The target is an HTH hxlR-type domain-containing protein from Micromonosporaceae, possibly just one domain of it. The site is a largely helical surface with adjoining loops, and the binder is a 126-residue nanobody. Every structure and binding effect described here is computed, not measured.

Target sequence: MLQRAHQAIKPKWGREILDILSSEPLRYTDLLVRLGVVAADQPVHSRTFQATLVALTGQGLIEHRTKRVPPDYTLTNSGQRLVVALRHIEAWDQDHLAEQPGKSDSWRT

Starting nanobody: QVQLVESGGGLVQAGGSLRLSCAASGRLFDDDAMGWFRQAPGKEREIVGAIFVGGDQAYYADSVRGRVTISRDYAQNTVYLQMNSLKPEDTAVYYCAAADDLVSLVLGRNERSIYWGQGTQVTVSS

Predicted complex (target, then binder):
């Protein structure tokens, strides 16, 4: 599981694409533009975006529904479960860090 | 180094249709984008939609979605805006634009030059 979660978010924009699609299915250009908003000042190159879509599709986390008019991308059941799991891990990590005052060493006073 | 010439504007009655054309001269690459903006009197210029130069996938603003179609004639290096079910609030000057990036064009981001046409007036009467 942890290795599969790492593989899912390792491609650039992988986690962001999963999060965006967790809200609703989107056609290619709408997904790309929303990623541009999330990326803020970082450029989103079409080749990188396309490569990540291929990777997420190959992992069975998203589906390109080519029979819809227009075609769109959606999370699979597996993709949706992964997003939920990642959010739980992040919530635990934030709670754990916040409960450990002085956890990080201060290399100076 | 890219020149854009719009045509097809004019007066049309509400509920009618109009097709705008934008002929591009100069060098555009497949990953470049062309699109349409509009500016009504007293308002800011806004995106209508955009398409990749090398493809047929287009982005549309919510205000026009379902009523417009952007298409491309690759052989003539021309982009079209088909507008249907026109409303008086669609009255504006329509501009063709080109950029080397779809996201930057759509979101109005960049320090780089966007190439603009001179604009063509569309007036929708009630």
């Amino acid at each position: 599981m942890l290795q599969r979660a790492h593989q899912a978010i390792k491609p650039k924009w992988g986690r962001e694409i999963l999060d965006i699609l967790s809200s609703e299915p989107l056609r290619y250009t709408d997904l790309l533009v929303r990623l541009g908003v999330v990326a803020a000042d970082q450029p989103v190159h079409s080749r990188t975006f396309q490569a990540t879509l291929v990777a997420l599709t190959g992992q069975g986390l998203i589906e390109h529904r080519t029979k819809r008019v227009p075609p769109d991308y959606t999370l699979t059941n597996s993709g949706q479960r992964l997003v939920v799991a990642l959010r739980h891990i992040e919530a635990w990590d934030q709670d754990h860090l916040a409960e450990q005052p002085g956890k990080s060493d201060s290399w100076r006073t | 180094q890219v020149q854009l010439v719009e045509s097809g504007g004019g007066l049309v009655q509400a509920g009618g249709s109009l097709r705008l054309s934008c002929a591009a001269s100069g060098r555009l690459f497949d990953d470049d984008a062309m699109g349409w903006f509009r500016q009504a009197p007293g308002k800011e210029r806004e995106i209508v939609g955009a398409i990749f130069v090398g493809g047929d996938q287009a982005y549309y603003a919510d205000s026009v979605r379902g009523r417009v179609t952007i298409s491309r004639d690759y052989a003539q290096n021309t982009v079209y805006l088909q507008m249907n079910s026109l409303k008086p609030e669609d009255t504006a000057v329509y501009y063709c634009a080109a950029a080397d990036d779809l996201v930057s064009l759509v979101l109005g981001r960049n320090e780089r030059s966007i190439y603009w046409g001179q604009g063509t007036q569309v007036t929708v009467s009630s």

Numbering runs sequentially along each chain, not by an antibody scheme. The site spans target Arg27 to Ala40 and Val44 to Arg47. All mutations are in the binder, and each variant is made from and compared with the current lead, initially the starting nanobody.

Leu107 in CDR3 rests against target Val33, Gly36 and Val37. What does p.Leu107Tyr do?

Result: Computed binding goes down sharply, and no reliable pose emerges. A long, rigid phenol may not fit where leucine lies close against the helix.

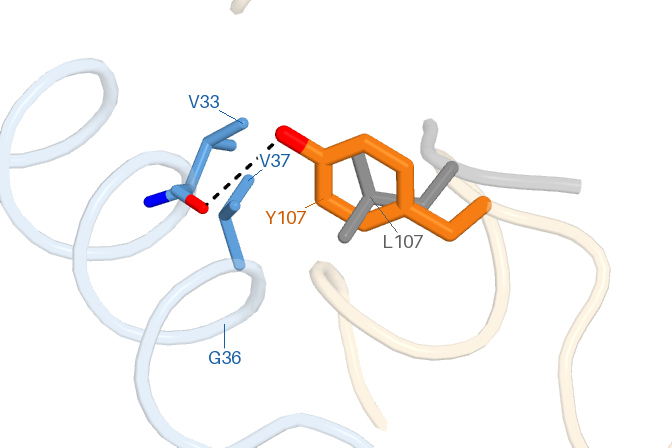
Mutation p.Leu107Tyr beside target Val33, Gly36 and Val37, with the old side chain gray, the new one orange and target residues blue. Here and below, any dashes link polar atoms that lie close in one sampled model; some don't hold up in repeat predictions, and the text doesn't count them.

Tyr59 in CDR2 covers target Thr29 and Val33. How does p.Tyr59Arg fare?

Result: The variant is predicted to bind far worse and cannot be placed with confidence. Arginine probably makes a poor substitute for a broad ring over these uncharged side chains.

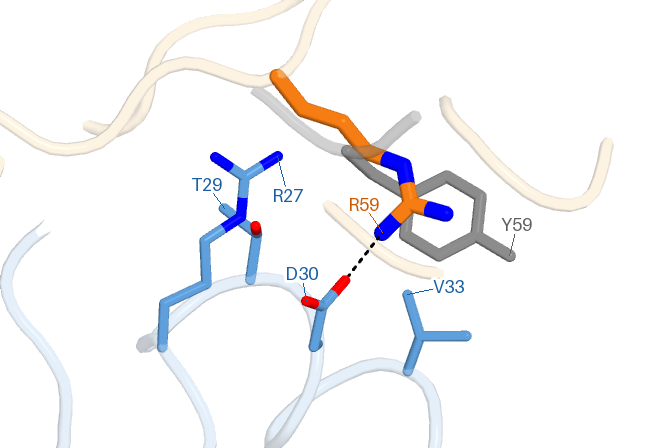
Mutation p.Tyr59Arg with target Arg27, Thr29, Asp30 and Val33.

Leu102 in CDR3 touches target Thr29. What follows from p.Leu102Tyr?

Result: Computed binding goes down. The ring keeps Thr29 and also reaches target Leu32, so added contact is not enough. Its hydroxyl may be costly to bury without a hydrogen-bond partner.

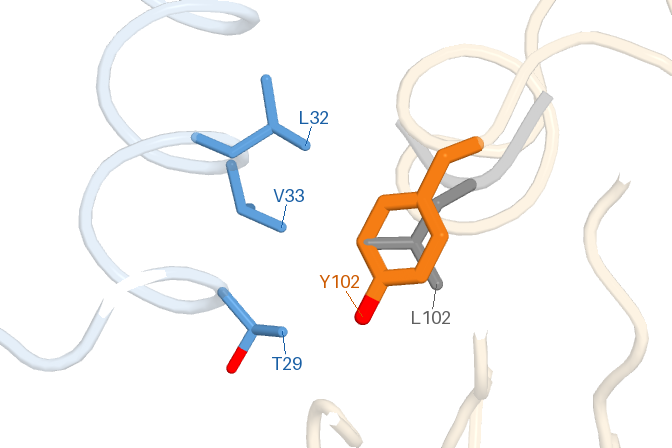
Mutation p.Leu102Tyr with target Thr29, Leu32 and Val33.

Arg109 in CDR3 hydrogen-bonds to the backbone of target Gly36 and Ala40 and lies against Ala40. What is the effect of p.Arg109Tyr?

Result: This variant is predicted to bind more weakly. Tyrosine still meets Ala40, but the hydrogen bonds vanish, which likely accounts for the loss.

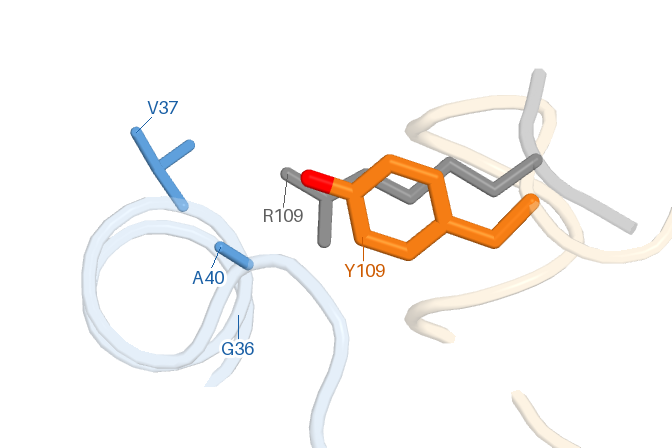
Mutation p.Arg109Tyr with target Gly36, Val37 and Ala40.

Gln57 in CDR2 leans on target Tyr28. How does p.Gln57Leu compare?

Result: Computed binding goes up, and the variant becomes the current lead. Leucine also contacts Tyr28, and its compact hydrocarbon presumably suits the aromatic ring better than a polar amide does.

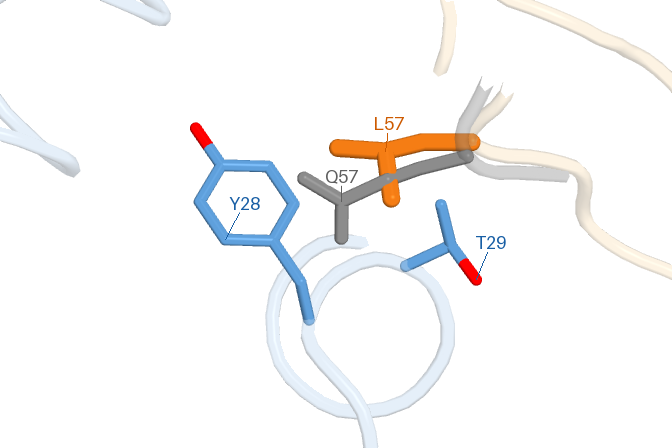
Mutation p.Gln57Leu with target Tyr28 and Thr29.

With Leu57 now against target Tyr28, what does p.Leu57Phe do?

Result: It is predicted to bind much more weakly, although phenylalanine still touches Tyr28. Binder Phe52 leaves Tyr28 and meets target Ser46, binder Asp31 hydrogen-bonds to Ser46, and binder Leu107 gains contact with target Val33. The bulkier ring may be displacing its neighbors.

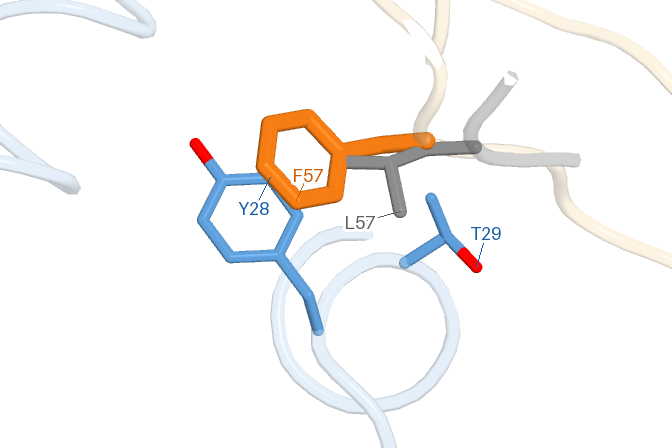
Mutation p.Leu57Phe with target Tyr28 and Thr29.

Tyr59 sits on target Thr29 and Val33. What happens with p.Tyr59Gly?

Result: Computed binding falls steeply, leaving no trustworthy pose. Glycine removes the whole packing surface and may also loosen the binder's backbone.

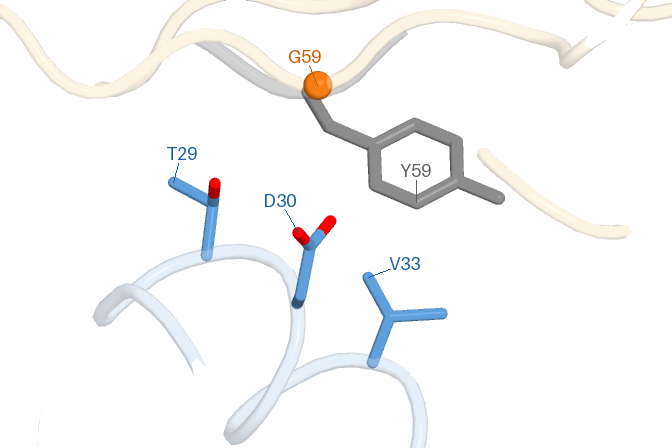
Mutation p.Tyr59Gly, laid onto the earlier design's pose, with target Thr29, Asp30 and Val33.

Arg109 engages the backbone of target Gly36 and Ala40. How does p.Arg109Leu perform?

Result: The variant is predicted to bind far worse, and its placement is uncertain. A leucine side chain cannot donate hydrogen bonds, a plausible cause.

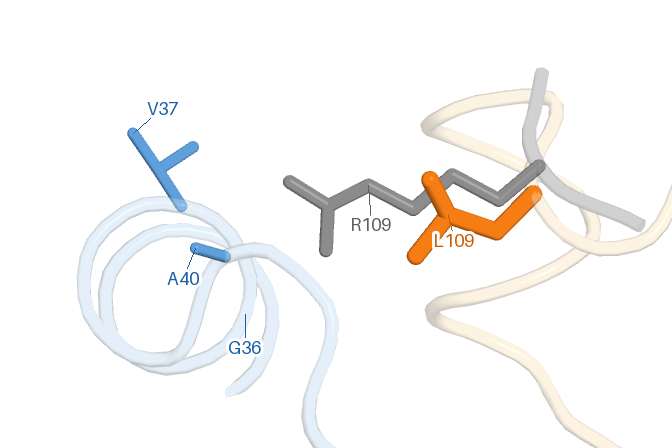
Mutation p.Arg109Leu with target Gly36, Val37 and Ala40.

At the same contact with target Gly36 and Ala40, what about p.Arg109Ile?

Result: Computed binding again goes down sharply, without a dependable pose. Moving the branch point supplies neither arginine's reach nor its donors, so the same explanation probably applies.

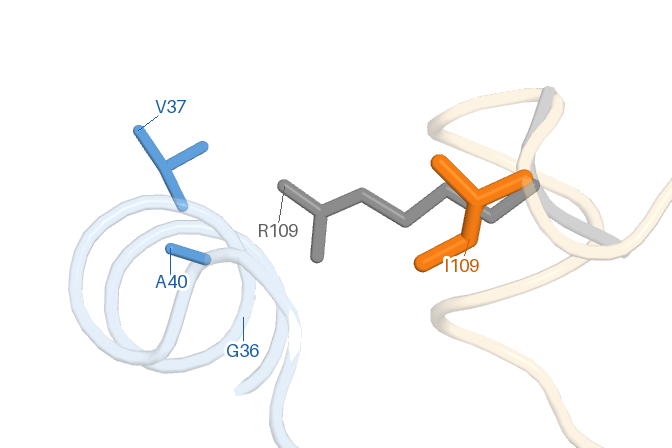
Mutation p.Arg109Ile with target Gly36, Val37 and Ala40.

Ala58 in CDR2 hydrogen-bonds through its backbone to target Thr29. What comes of p.Ala58His?

Result: It is predicted to bind much worse. The hydrogen bond survives, so the contacts do not explain the drop.

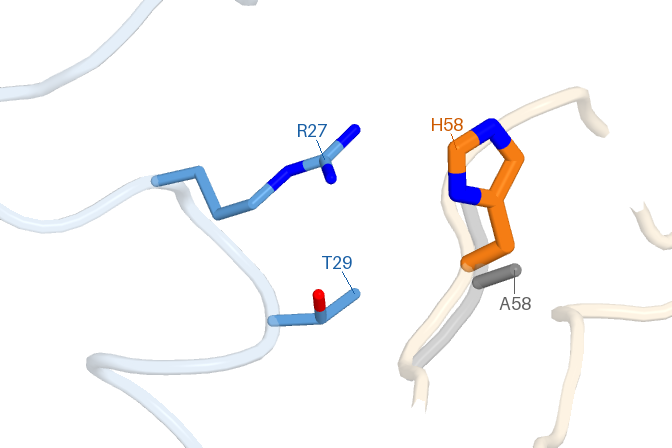
Mutation p.Ala58His with target Arg27 and Thr29.

Val103 in CDR3 nestles against target Leu32. What does p.Val103Thr change?

Result: Computed binding goes down. Threonine touches Leu32 and target Gly36, while binder Asp31 and Phe52 pick up target Ser46 and binder Leu102 reaches Leu32. Since threonine is nearly valine's shape, the likely cost is a hydroxyl in nonpolar surroundings.

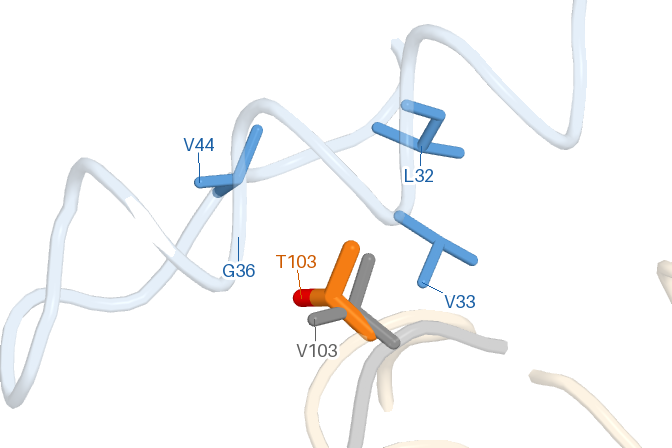
Mutation p.Val103Thr with target Leu32, Val33, Gly36 and Val44.

Arg109 extends to the backbone of target Gly36 and Ala40. How does p.Arg109Met do?

Result: Much weaker binding is predicted. Methionine only grazes Ala40 and loses the hydrogen bonds. Gains elsewhere, including a salt bridge from binder Asp31 to target Arg47, do not compensate. Length and flexibility seem insufficient without the guanidinium group.

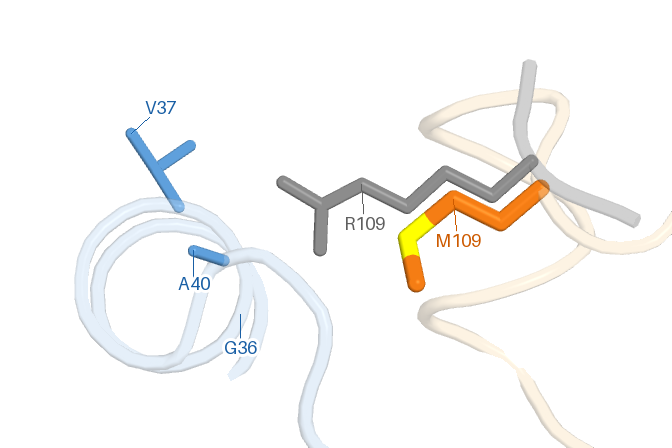
Mutation p.Arg109Met with target Gly36, Val37 and Ala40.

Leu102 lies against target Thr29. What is the outcome of p.Leu102Phe?

Result: The variant is predicted to bind more tightly and becomes the current lead, retaining Leu57. Phenylalanine spans Thr29 and target Leu32, though binder Phe52 loses target Tyr28. Tyrosine reached the same residues in an earlier background, which suggests that the ring helps and the hydroxyl hurts.

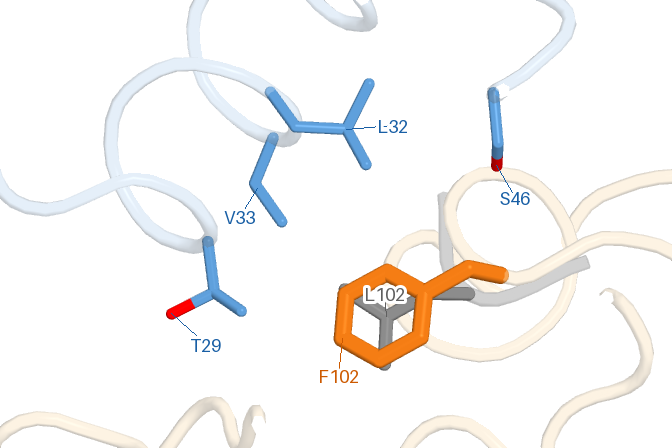
Mutation p.Leu102Phe with target Thr29, Leu32, Val33 and Ser46.

Phe102 bridges target Thr29 and Leu32. What does p.Phe102Met do?

Result: Computed binding goes down. Methionine keeps Leu32 but loses Thr29, and extra packing by binder Phe52, Val103 and Leu107 does not make up for it. A thin, flexible chain probably fills this space less well than a nonpolar ring.

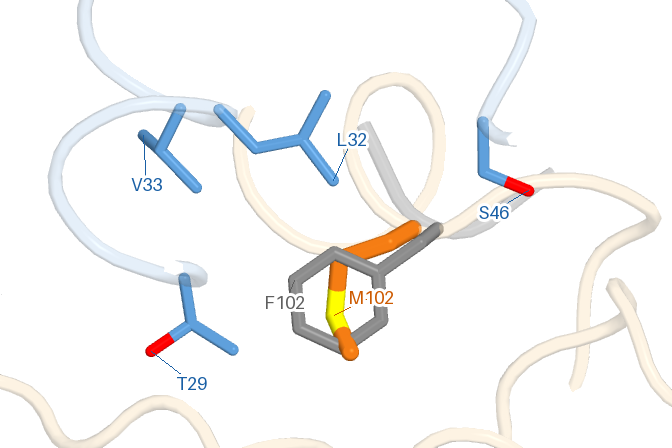
Mutation p.Phe102Met with target Thr29, Leu32, Val33 and Ser46.

Leu57 contacts target Tyr28. With Phe102 now present, how does p.Leu57Phe fare?

Result: It is predicted to bind worse, though the drop is smaller than before. Tyr28 remains its partner, and the contacts offer no clear reason. Leucine is preferred in both backgrounds, perhaps because of its size.

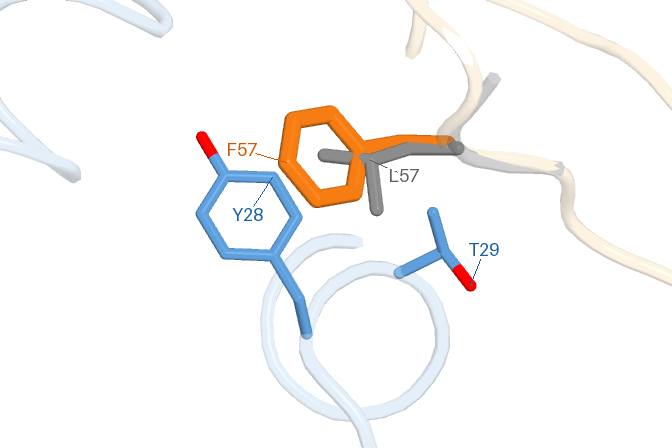
Mutation p.Leu57Phe with target Tyr28 and Thr29.

Asp101 in CDR3 just brushes target Val44. What follows from p.Asp101Asn?

Result: Computed binding goes up, making this the current lead, with Leu57 and Phe102 carried along. Asparagine hydrogen-bonds to the backbone of Val44, and binder Val103 now contacts target Gly36 and Val44. An amide can donate to a backbone carbonyl where a carboxylate cannot, which likely explains the gain.

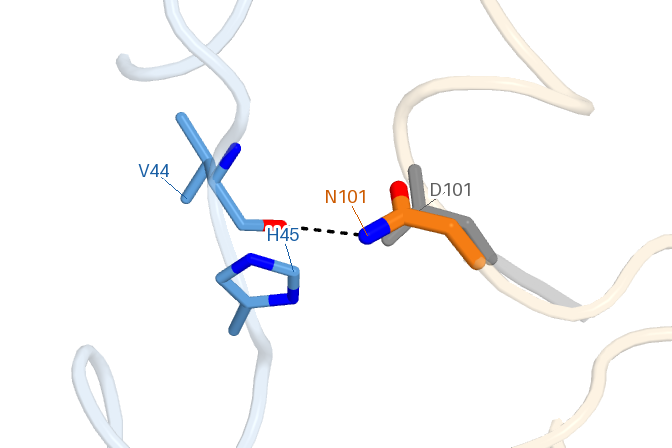
Mutation p.Asp101Asn with target Val44 and His45.

Phe52 in CDR2 rests on target Leu32 and Ser46. What is the effect of p.Phe52Arg?

Result: The variant is predicted to bind far more weakly. Arginine loses Leu32 and scarcely reaches Ser46. Binder Val103 gives up target Gly36, while binder Leu107 gains target Val33. Losing the ring against Leu32 is the probable cause.

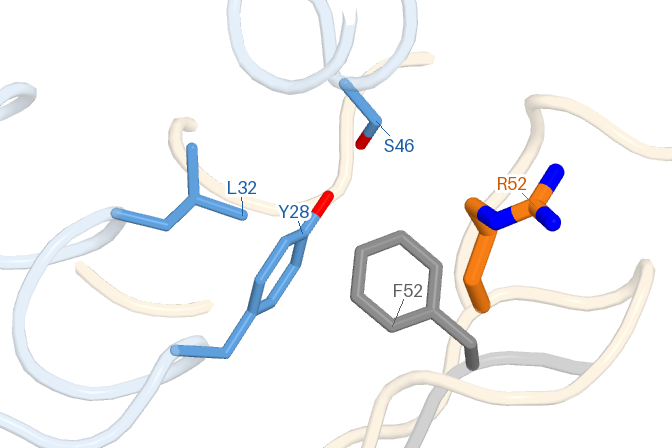
Mutation p.Phe52Arg with target Tyr28, Leu32 and Ser46.

Tyr59 lies across target Thr29 and Val33. How does p.Tyr59Ile compare?

Result: Computed binding goes down a long way. Isoleucine keeps those partners and neighboring residues add packing, but binder Arg65 loses its salt bridge to target Asp30 and binder Val103 loses target Gly36. Tyrosine's shape may hold the wider interface in register.

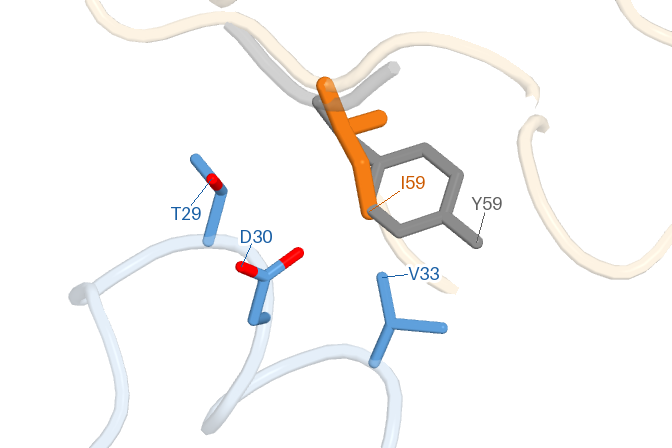
Mutation p.Tyr59Ile with target Thr29, Asp30 and Val33.

Phe52 meets target Leu32 and Ser46. What happens with p.Phe52Leu?

Result: It is predicted to bind much worse. Leucine misses Leu32 and hardly touches Ser46. Binder Leu57 takes up contact with Leu32, and binder Val103 loses target Gly36. Nonpolar character alone appears inadequate without the ring's size and shape.

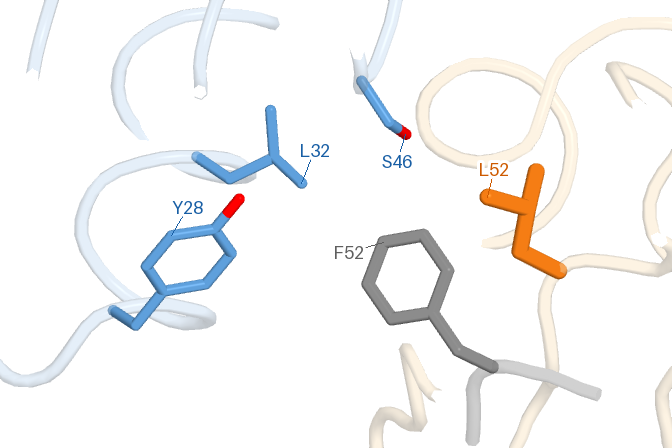
Mutation p.Phe52Leu with target Tyr28, Leu32 and Ser46.

The best design overall is p.Gln57Leu/p.Asp101Asn/p.Leu102Phe. It is predicted to bind far better than the starting nanobody, with a confidently modelled interface.

Final sequence: QVQLVESGGGLVQAGGSLRLSCAASGRLFDDDAMGWFRQAPGKEREIVGAIFVGGDLAYYADSVRGRVTISRDYAQNTVYLQMNSLKPEDTAVYYCAAADNFVSLVLGRNERSIYWGQGTQVTVSS

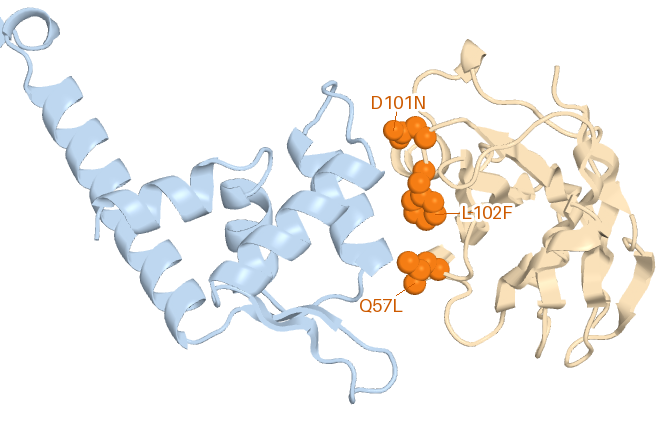
The final complex, with the target pale blue, the binder pale orange and side chains that differ from the start as orange spheres.

For this target, the predictions favor closely fitted nonpolar side chains over its Tyr28, Thr29, Leu32, Val33, Gly36 and Val37. On the binder, that means rings at Phe52, Tyr59 and Phe102, aliphatic side chains at Leu57, Val103 and Leu107, and a small Ala58. They also favor hydrogen-bond donors facing the target's backbone: Asn101 for Val44, and Arg109 for Gly36 and Ala40. The final model includes salt bridges from binder Asp31 to target Arg47 and binder Arg65 to target Asp30, plus binder Val106 against target Val33, but no mutation tests those positions.

The predictions disfavor giving up the rings at binder positions 52 and 59, putting rings at 57, 58 or 107, adding hydroxyls at 102 or 103, and trading Arg109 for a hydrophobic residue. Extra contacts alone are a poor guide, since several variants gain them and are still predicted to bind more weakly.